# A nanobody at the surface of an FMN reductase

The starting design was a nanobody (VHH) that lay against an FMN reductase from Paenibacillaceae, touching it with its framework and all three complementarity-determining regions (CDRs).

Target sequence: MKMTMIVGNPKPLSKTFSFAEAALDALKQQLAEQGEQEIELVKIDLANYGTALVQWDQAVIADLIEQVAASSYLVIASPTYKATYTGLLKLFLDILPMGALHNKLVLPMMVGASPQHQLAVELHLKPVLAELGAATMSKGLYLLDTQLEGCTELINEWMAGNKALIAAFR

Starting design: EVQLVESGGGLVQTGGSLRLSCTASGSISEFDNMGWYRQVPGTQYELVAGIYSGTFKRYEDSVKGRFTISRDNAKNTLYLQMNSLKPEDTGMYYCAGTDALTDTVSWGQGTQVTVSS

In silico complex, binder last:
Amino acid sequence: MKMTMIVGNPKPLSKTFSFAEAALDALKQQLAEQGEQEIELVKIDLANYGTALVQWDQAVIADLIEQVAASSYLVIASPTYKATYTGLLKLFLDILPMGALHNKLVLPMMVGASPQHQLAVELHLKPVLAELGAATMSKGLYLLDTQLEGCTELINEWMAGNKALIAAFR
Amino acid sequence: EVQLVESGGGLVQTGGSLRLSCTASGSISEFDNMGWYRQVPGTQYELVAGIYSGTFKRYEDSVKGRFTISRDNAKNTLYLQMNSLKPEDTGMYYCAGTDALTDTVSWGQGTQVTVSS
Repeated sequence: MKMTMIVGNPKPLSKTFSFAEAALDALKQQLAEQGEQEIELVKIDLANYGTALVQWDQAVIADLIEQVAASSYLVIASPTYKATYTGLLKLFLDILPMGALHNKLVLPMMVGASPQHQLAVELHLKPVLAELGAATMSKGLYLLDTQLEGCTELINEWMAGNKALIAAFR
Repeated sequence: EVQLVESGGGLVQTGGSLRLSCTASGSISEFDNMGWYRQVPGTQYELVAGIYSGTFKRYEDSVKGRFTISRDNAKNTLYLQMNSLKPEDTGMYYCAGTDALTDTVSWGQGTQVTVSS
């Protein structure tokens, strides 16, 4: 099975990327404890794709669509810019065909500087994922950028709270 | 503009060790986050190890327990200690740093690591 993370931060070395990696690792561990042994991890940092997404580079777009189509689980993560996910993530979502996320579990995450935008995942990111046909975690994960060192416990609690849902997409 | 220059790459046998250095022309304390990427020709850059907010370290699964990232602000240098090297570690290794205040990204030119069987 294939698990893919998509990170919408426009810069390399983002904390958003590290949070997404931690979520992908936790998801892999939970599925391995349930007996899954053939798990391929794919990590897509959209910081590497900005020009190609704006220009609709057909070869790059086709490859990204293929990676999404082959995935059973998708971690989709963004920093919180102007109370919502980034324009870069939206450029990626725009190239996906309608229904591209059908029969996939999406694990939506956002990272912000303060708690005031803690509902951004539910109010802004999840609705666009639903339009693309995704099933999502019962509640998306909003993290503070200061929580990177301690994020494993928060992410493990998130995974545990969705154990039955995660198992259903095996 | 702060320039980053990598050194310490080379040819090494499986099981060997290398230490990569990344030296900045200015102060590396201006970078919030620094890290090492690697690339095998024809592939995307892969983040190997990162150090965030100057202290918090993250590693790619395939290198955990074998590689150690460290940062020495007094020497203006980022390090990657690579132990128990495998042929799949072969690639061009790049140092990168991001400055949250100036919104700038700096990359080195790369240093080749080749691990023979």

All structures and outcomes here were computed, not measured, with each change in binding reflecting how a structure predictor rated that variant's interface. Residues are numbered sequentially along each chain, without an antibody numbering scheme.

A target loop running from Lys11 to Ser14 met the binder's Asn33, Tyr37, Thr98, Asp103, Val105 and Trp107. Beside it, Tyr52 of CDR2 reached the target helix bearing Lys15 and Ser18, while the binder's Phe56 rested on target Leu148 and Glu149. Farther along, binder Arg58 and Lys64 formed salt bridges with target Asp25, and binder Glu60 with target Lys43.

## The Leu13 loop and the adjoining helix

Trial 1, p.Asn33Ala + p.Phe56Tyr, ranked better than the start. In CDR1, Asn33 had hydrogen-bonded to the backbone of target Leu13, a residue that alanine only grazed. In CDR2, Tyr56 kept target Leu148 but exchanged Glu149 for Ser18. Binder Leu47 gained contact with target Leu13, and binder Thr55 a hydrogen bond to target Glu149, while binder Ser53 lost its bond to target Lys15. A smaller residue 33 may have let the surfaces settle differently, but neither mutation was tested alone. Both entered the working design.

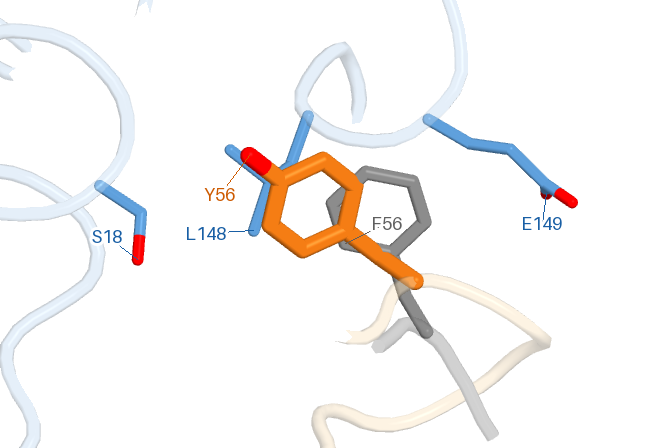
The p.Phe56Tyr site with target Ser18, Leu148 and Glu149, showing the old side chain in gray, the new one in orange and target residues in blue. Each close-up shows one of several predicted models, with close polar atoms joined by dashes; the discussion ignores those that don't recur across predictions.

Trial 2, p.Gly35Phe + p.Gly97Arg, was predicted to impair binding severely and was discarded. These glycines, in CDR1 and CDR3 respectively, had lightly touched target Leu13, and the variant could not be placed reliably on the target. Glycine has no side chain, so the two may have been leaving room for the leucine.

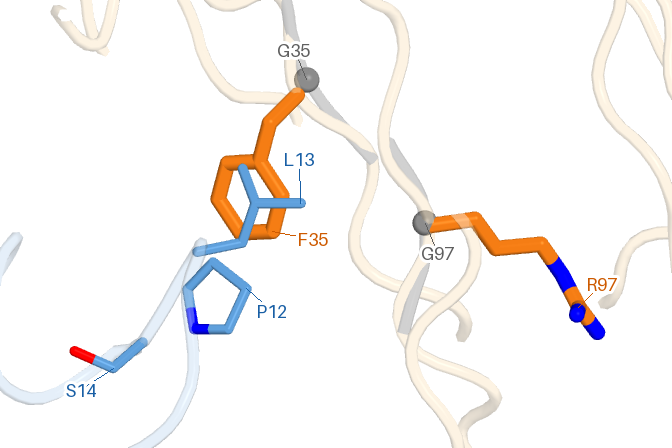
The p.Gly35Phe + p.Gly97Arg variant laid onto the working design's pose, with target Pro12, Leu13 and Ser14.

In trial 3, p.Tyr52Gly + p.Arg58Tyr ranked far worse, and the working design stood. Tyr52 had lain against target Leu13, Lys15 and Leu148 and hydrogen-bonded to Ser18. Arg58, also in CDR2, had by then paired with target Glu21, although near the like-charged Lys43. No dependable pose emerged, plausibly because a broad aromatic contact and a salt bridge were removed together.

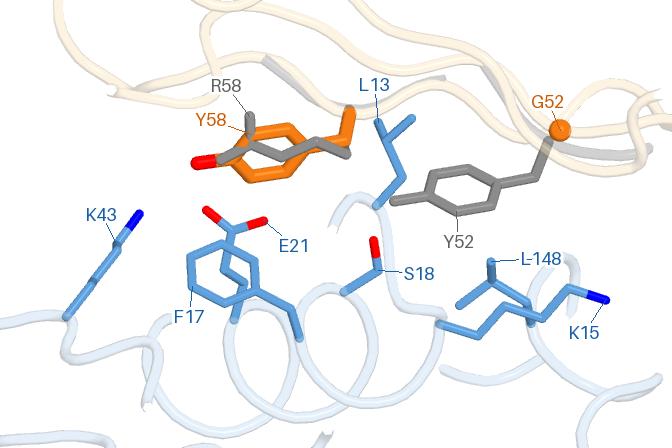
The p.Tyr52Gly + p.Arg58Tyr variant overlaid on the earlier pose, with target residues including Leu13, Ser18, Glu21 and Lys43.

Trial 4, p.Tyr52Ala + p.Val105Thr, was expected to give a much weaker binder and was also dropped. Alanine removed the same ring, while threonine put a hydroxyl where Val105 of CDR3 had rested on target Pro12. Either loss of nonpolar surface could explain why the predicted placement became uncertain.

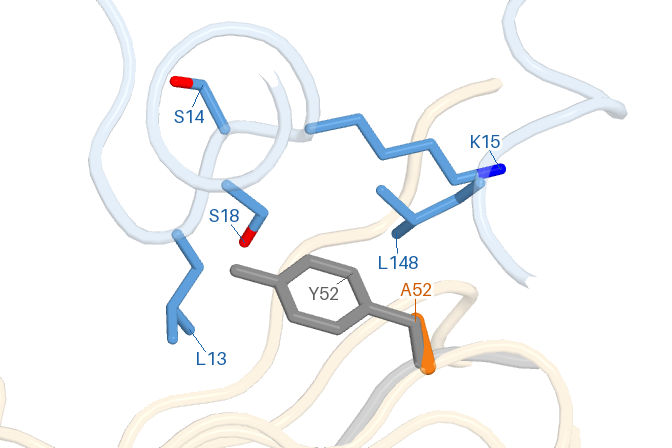
The p.Tyr52Ala site on the earlier pose, among target Leu13, Ser14, Lys15, Ser18 and Leu148.

## CDR3 and the surroundings of target Lys15

With p.Thr104Glu, trial 5 ranked about the same as the working design, which stayed as it was. Neither side chain at this CDR3 position made a consistent target contact, which probably explains the tolerance for a new charge. Binder Leu47 lost its contact with target Leu13 at no evident cost.

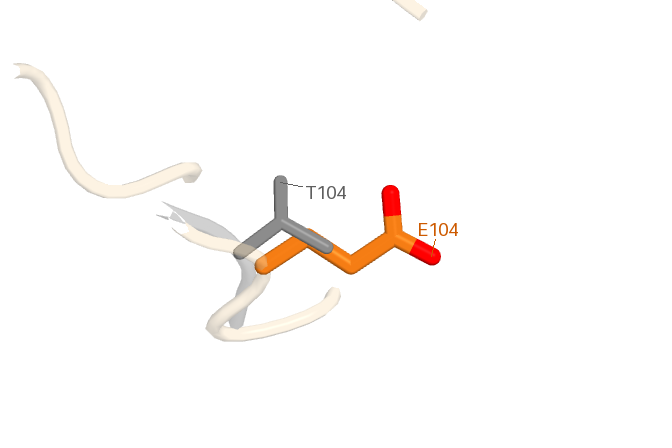
The p.Thr104Glu site, with no target residue near enough to be drawn.

The variant in trial 6, p.Asp32Tyr + p.Thr55Ile, was predicted to bind far worse and was set aside. Asp32 in CDR1 had formed a salt bridge with target Lys15, and Thr55 in CDR2 a hydrogen bond with target Glu149. Tyrosine lacks the charge and isoleucine the hydroxyl, so either could have contributed to the absence of a reliable pose.

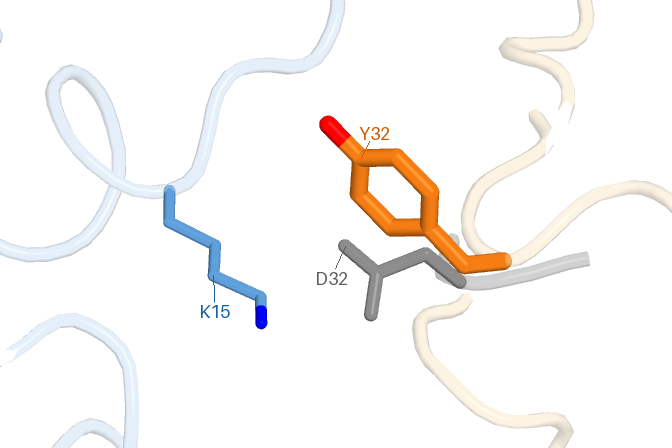
The p.Asp32Tyr site beside target Lys15.

Trial 7, p.Thr98Lys, was predicted to improve binding and was carried forward. Both threonine and lysine at this CDR3 position lay against target Leu13, and the only other difference was that binder Tyr37 stopped packing against target Pro12. Lysine's long hydrocarbon stem can cover a leucine, but the contacts did not clearly explain the gain.

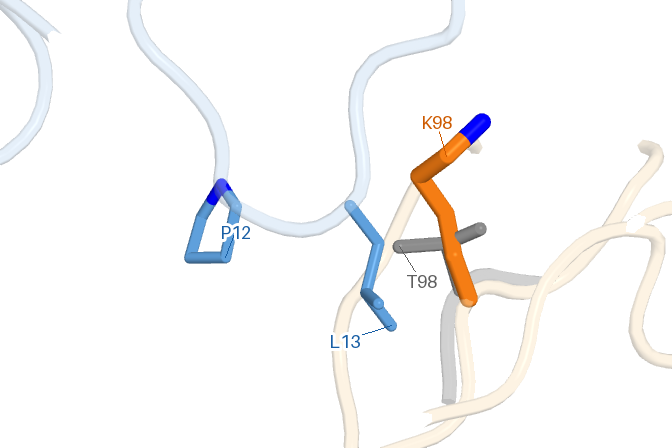
The p.Thr98Lys site with target Pro12 and Leu13.

In trial 8, p.Ser53Asp + p.Thr104Glu ranked better, and both joined the working design. Ser53 in CDR2 had only brushed target Glu149, whereas Asp53 formed a salt bridge with target Lys15. Binder position 104 still made no steady contact. Because p.Thr104Glu alone had been neutral on an earlier background, the new charge pair was the likelier source of the gain.

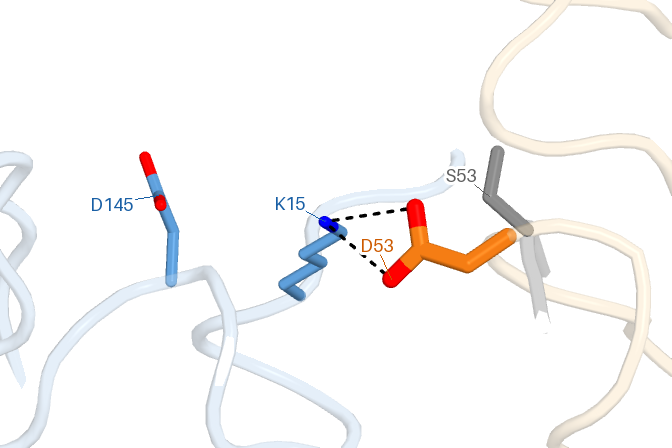
The p.Ser53Asp site with target Lys15 and Asp145.

Trial 9, p.Ala33Glu + p.Tyr52Asp, was predicted to diminish binding greatly and was not kept. Both binder positions had bordered target Leu13, the alanine lightly and the tyrosine closely, and the variant found no convincing placement. Carboxylates are costly to bury against leucine, which may have outweighed any attraction to nearby target Lys15.

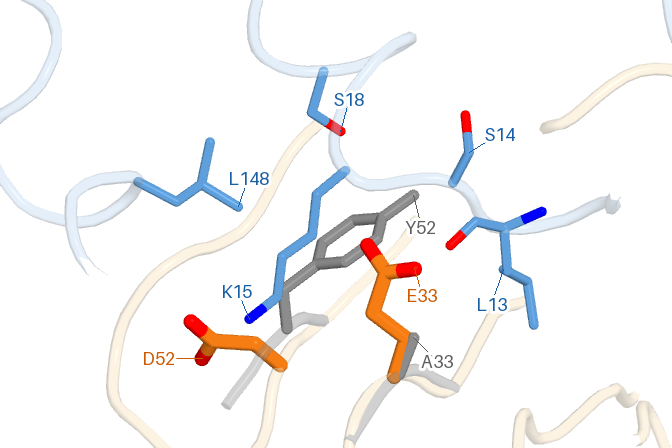
The p.Ala33Glu + p.Tyr52Asp variant on the earlier pose, with target Leu13, Ser14, Lys15, Ser18 and Leu148.

Trial 10 combined p.Met34Phe + p.Asp103Arg, ranked far worse and was rejected. Before and after, CDR1 position 34 only skimmed target Leu13, and CDR3 position 103 only skimmed target Lys11. Binder Tyr56 and Arg58 gained contacts, including a salt bridge from the arginine to target Asp25, while binder Leu47 left target Leu13. Repulsion between arginine and target Lys11, or strain from phenylalanine at a usually inward-facing position, was possible, but the contacts did not settle the cause.

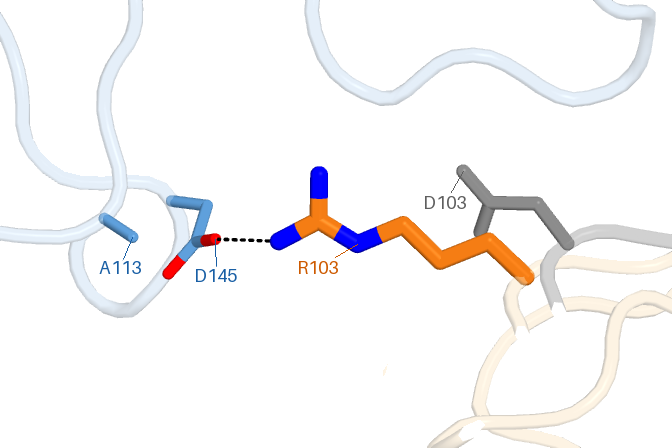
The p.Asp103Arg site with target Ala113 and Asp145.

## The surfaces facing target Pro12, Leu13 and Leu148

For trial 11, p.Tyr52Ile + p.Gly97Ser, a weaker binder was expected, so the working design was unchanged. Ile52 only grazed the target residues that tyrosine had covered, and its side chain could not hydrogen-bond to target Ser18. Binder Ser97, like glycine, scarcely reached target Leu13. New contacts elsewhere included a backbone hydrogen bond between binder Tyr45 and target Asn48, but binder Lys64 lost its salt bridge to target Asp25. The setback was milder than in the other trials replacing Tyr52, perhaps because isoleucine retained some nonpolar bulk.

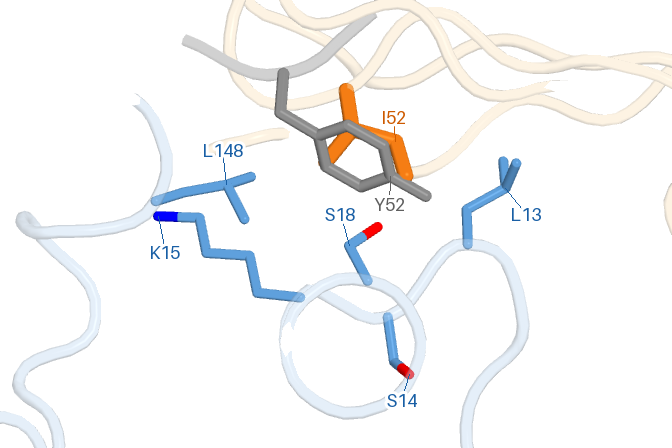
The p.Tyr52Ile site among target Leu13, Ser14, Lys15, Ser18 and Leu148.

Trial 12, p.Gly97Ile + p.Val105Phe, was predicted to impair binding sharply and was discarded. Phe105 spread across target Lys11, Pro12 and Leu13, where valine had covered just Pro12, and binder Ile97 remained in slight contact with Leu13. Binder Ala33 and Ala96 closed onto that leucine, but Leu47 and Lys98 came away, and Tyr52 lost its hydrogen bond to target Ser18. The added bulk seemed to buy new contacts by displacing established ones.

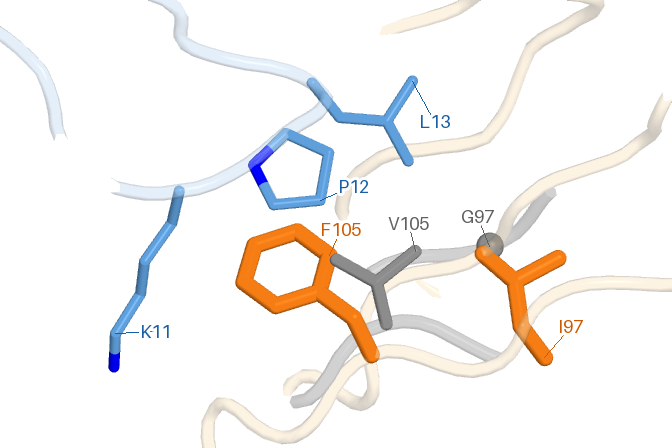
The p.Gly97Ile + p.Val105Phe sites with target Lys11, Pro12 and Leu13.

In trial 13, p.Tyr56Ile + p.Ala96Phe ranked far worse and went no further. Tyr56 had rested on target Leu148, and Ala96 in CDR3 had just reached target Leu13. The variant had no trustworthy pose, leaving both the loss of a flat ring and crowding near the target loop as possible causes.

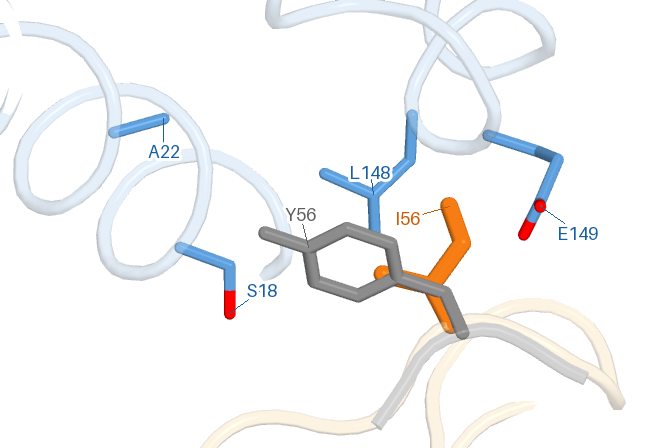
The p.Tyr56Ile site on the earlier pose, with target Ser18, Ala22, Leu148 and Glu149.

The single mutant of trial 14, p.Gly35Trp, was predicted to bind far worse and was dropped. Glycine had sat at the edge of contact with target Leu13, and with tryptophan the complex could not be modelled confidently. Unlike trial 2, this isolated position 35, supporting the inference that it had no room for a large ring.

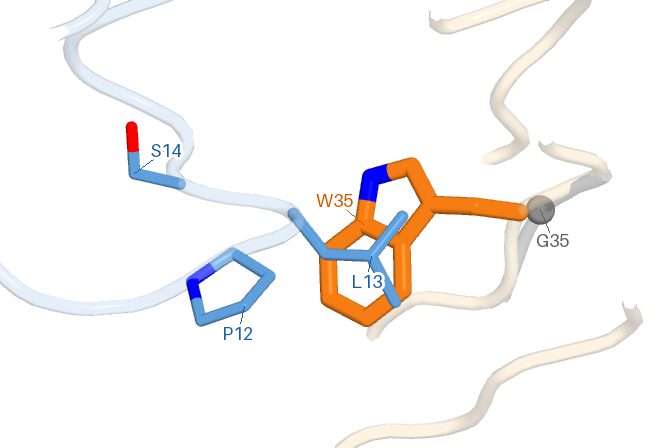
The p.Gly35Trp variant laid onto the earlier pose, with target Pro12, Leu13 and Ser14.

Trial 15, p.Ala33Phe + p.Thr55Tyr, was expected to yield a much weaker binder and was not adopted. Binder Ala33 had made only glancing contact with target Leu13, as had binder Thr55 with target Glu149. With rings at both positions, no clear pose was found. A light contact may therefore not have signalled space waiting to be filled.

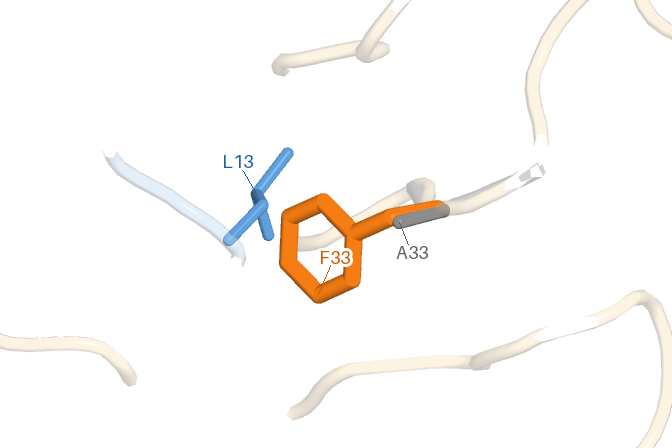
The p.Ala33Phe site on the earlier pose, beside target Leu13.

With p.Ala33Ile + p.Gly97Val, trial 16 ranked far worse, leaving the working design in place. Ile33 pressed against target Leu13 and Ser14, while binder Val97 still hardly touched Leu13. Binder Tyr56 gained contact with target Glu149, and binder Arg58 with target Glu21 and Ala22, but binder Tyr52 lost its packing against target Leu13 and Lys15. The branched side chains may have shifted the target away from that tyrosine.

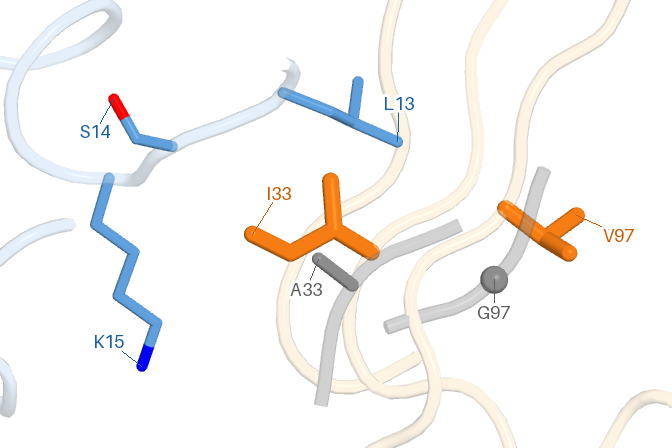
The p.Ala33Ile + p.Gly97Val sites with target Leu13, Ser14 and Lys15.

Trial 17, p.Ala33Trp + p.Val105Lys, was predicted to diminish binding severely and was rejected. It put a large ring where alanine had brushed target Leu13, and a charge where valine had covered target Pro12. No reliable placement resulted, and either crowding or the cost of burying that charge could have been responsible.

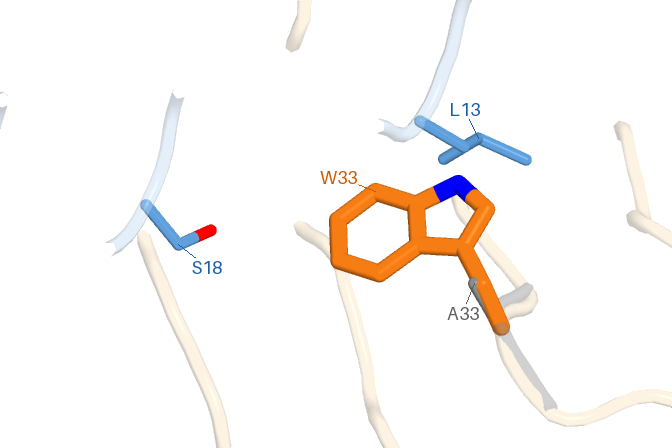
The p.Ala33Trp site on the earlier pose, with target Leu13 and Ser18.

## The interface as a whole

The best design was that of trial 8, carrying p.Asn33Ala + p.Ser53Asp + p.Phe56Tyr + p.Thr98Lys + p.Thr104Glu. It ranked far better than the start, and its interface was predicted with moderate confidence.

Final design: EVQLVESGGGLVQTGGSLRLSCTASGSISEFDAMGWYRQVPGTQYELVAGIYDGTYKRYEDSVKGRFTISRDNAKNTLYLQMNSLKPEDTGMYYCAGKDALTDEVSWGQGTQVTVSS

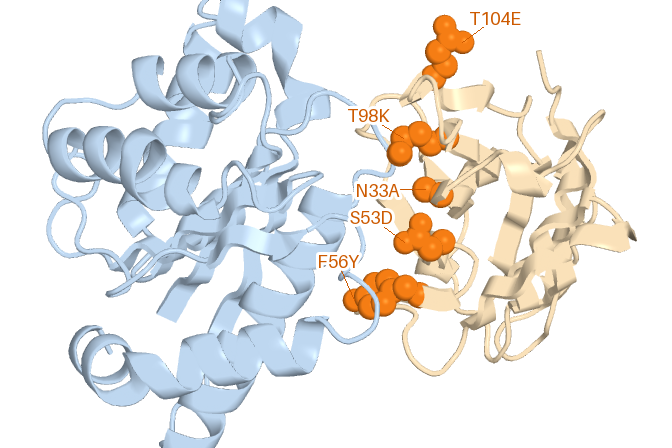
The whole final complex, with the target in pale blue, the binder in pale orange and side chains that differ from the start as orange spheres.

The predictions favored a binder that wrapped the target's Pro12 and Leu13 while leaving them room. Binder Val105 and Trp107 offered nonpolar surface to the proline, and Tyr37, Leu47 and Lys98 surrounded the leucine, with Tyr37 also hydrogen-bonding to its backbone. Of the gains, only that of Lys98 was isolated. In CDR2, the preferred arrangement had Tyr52 supplying both a ring and a hydrogen bond to target Ser18, an aromatic residue 56 against target Leu148, and an acidic residue 53 facing target Lys15. Binder Arg58, Asp61 and Lys64 paired with target Glu21, Lys43 and Asp25 respectively, although like charges also remained close in that patch.

The predictions argued against replacing binder Tyr52 or Val105, and against bulky residues at binder positions 33, 35, 96 and 97. Only position 35 among these was tested alone, so the rest of this advice rests on paired mutations. Overall, they favored keeping glycine or alanine at those four positions next to target Leu13, with larger packing side chains around them and complementary charges farther out.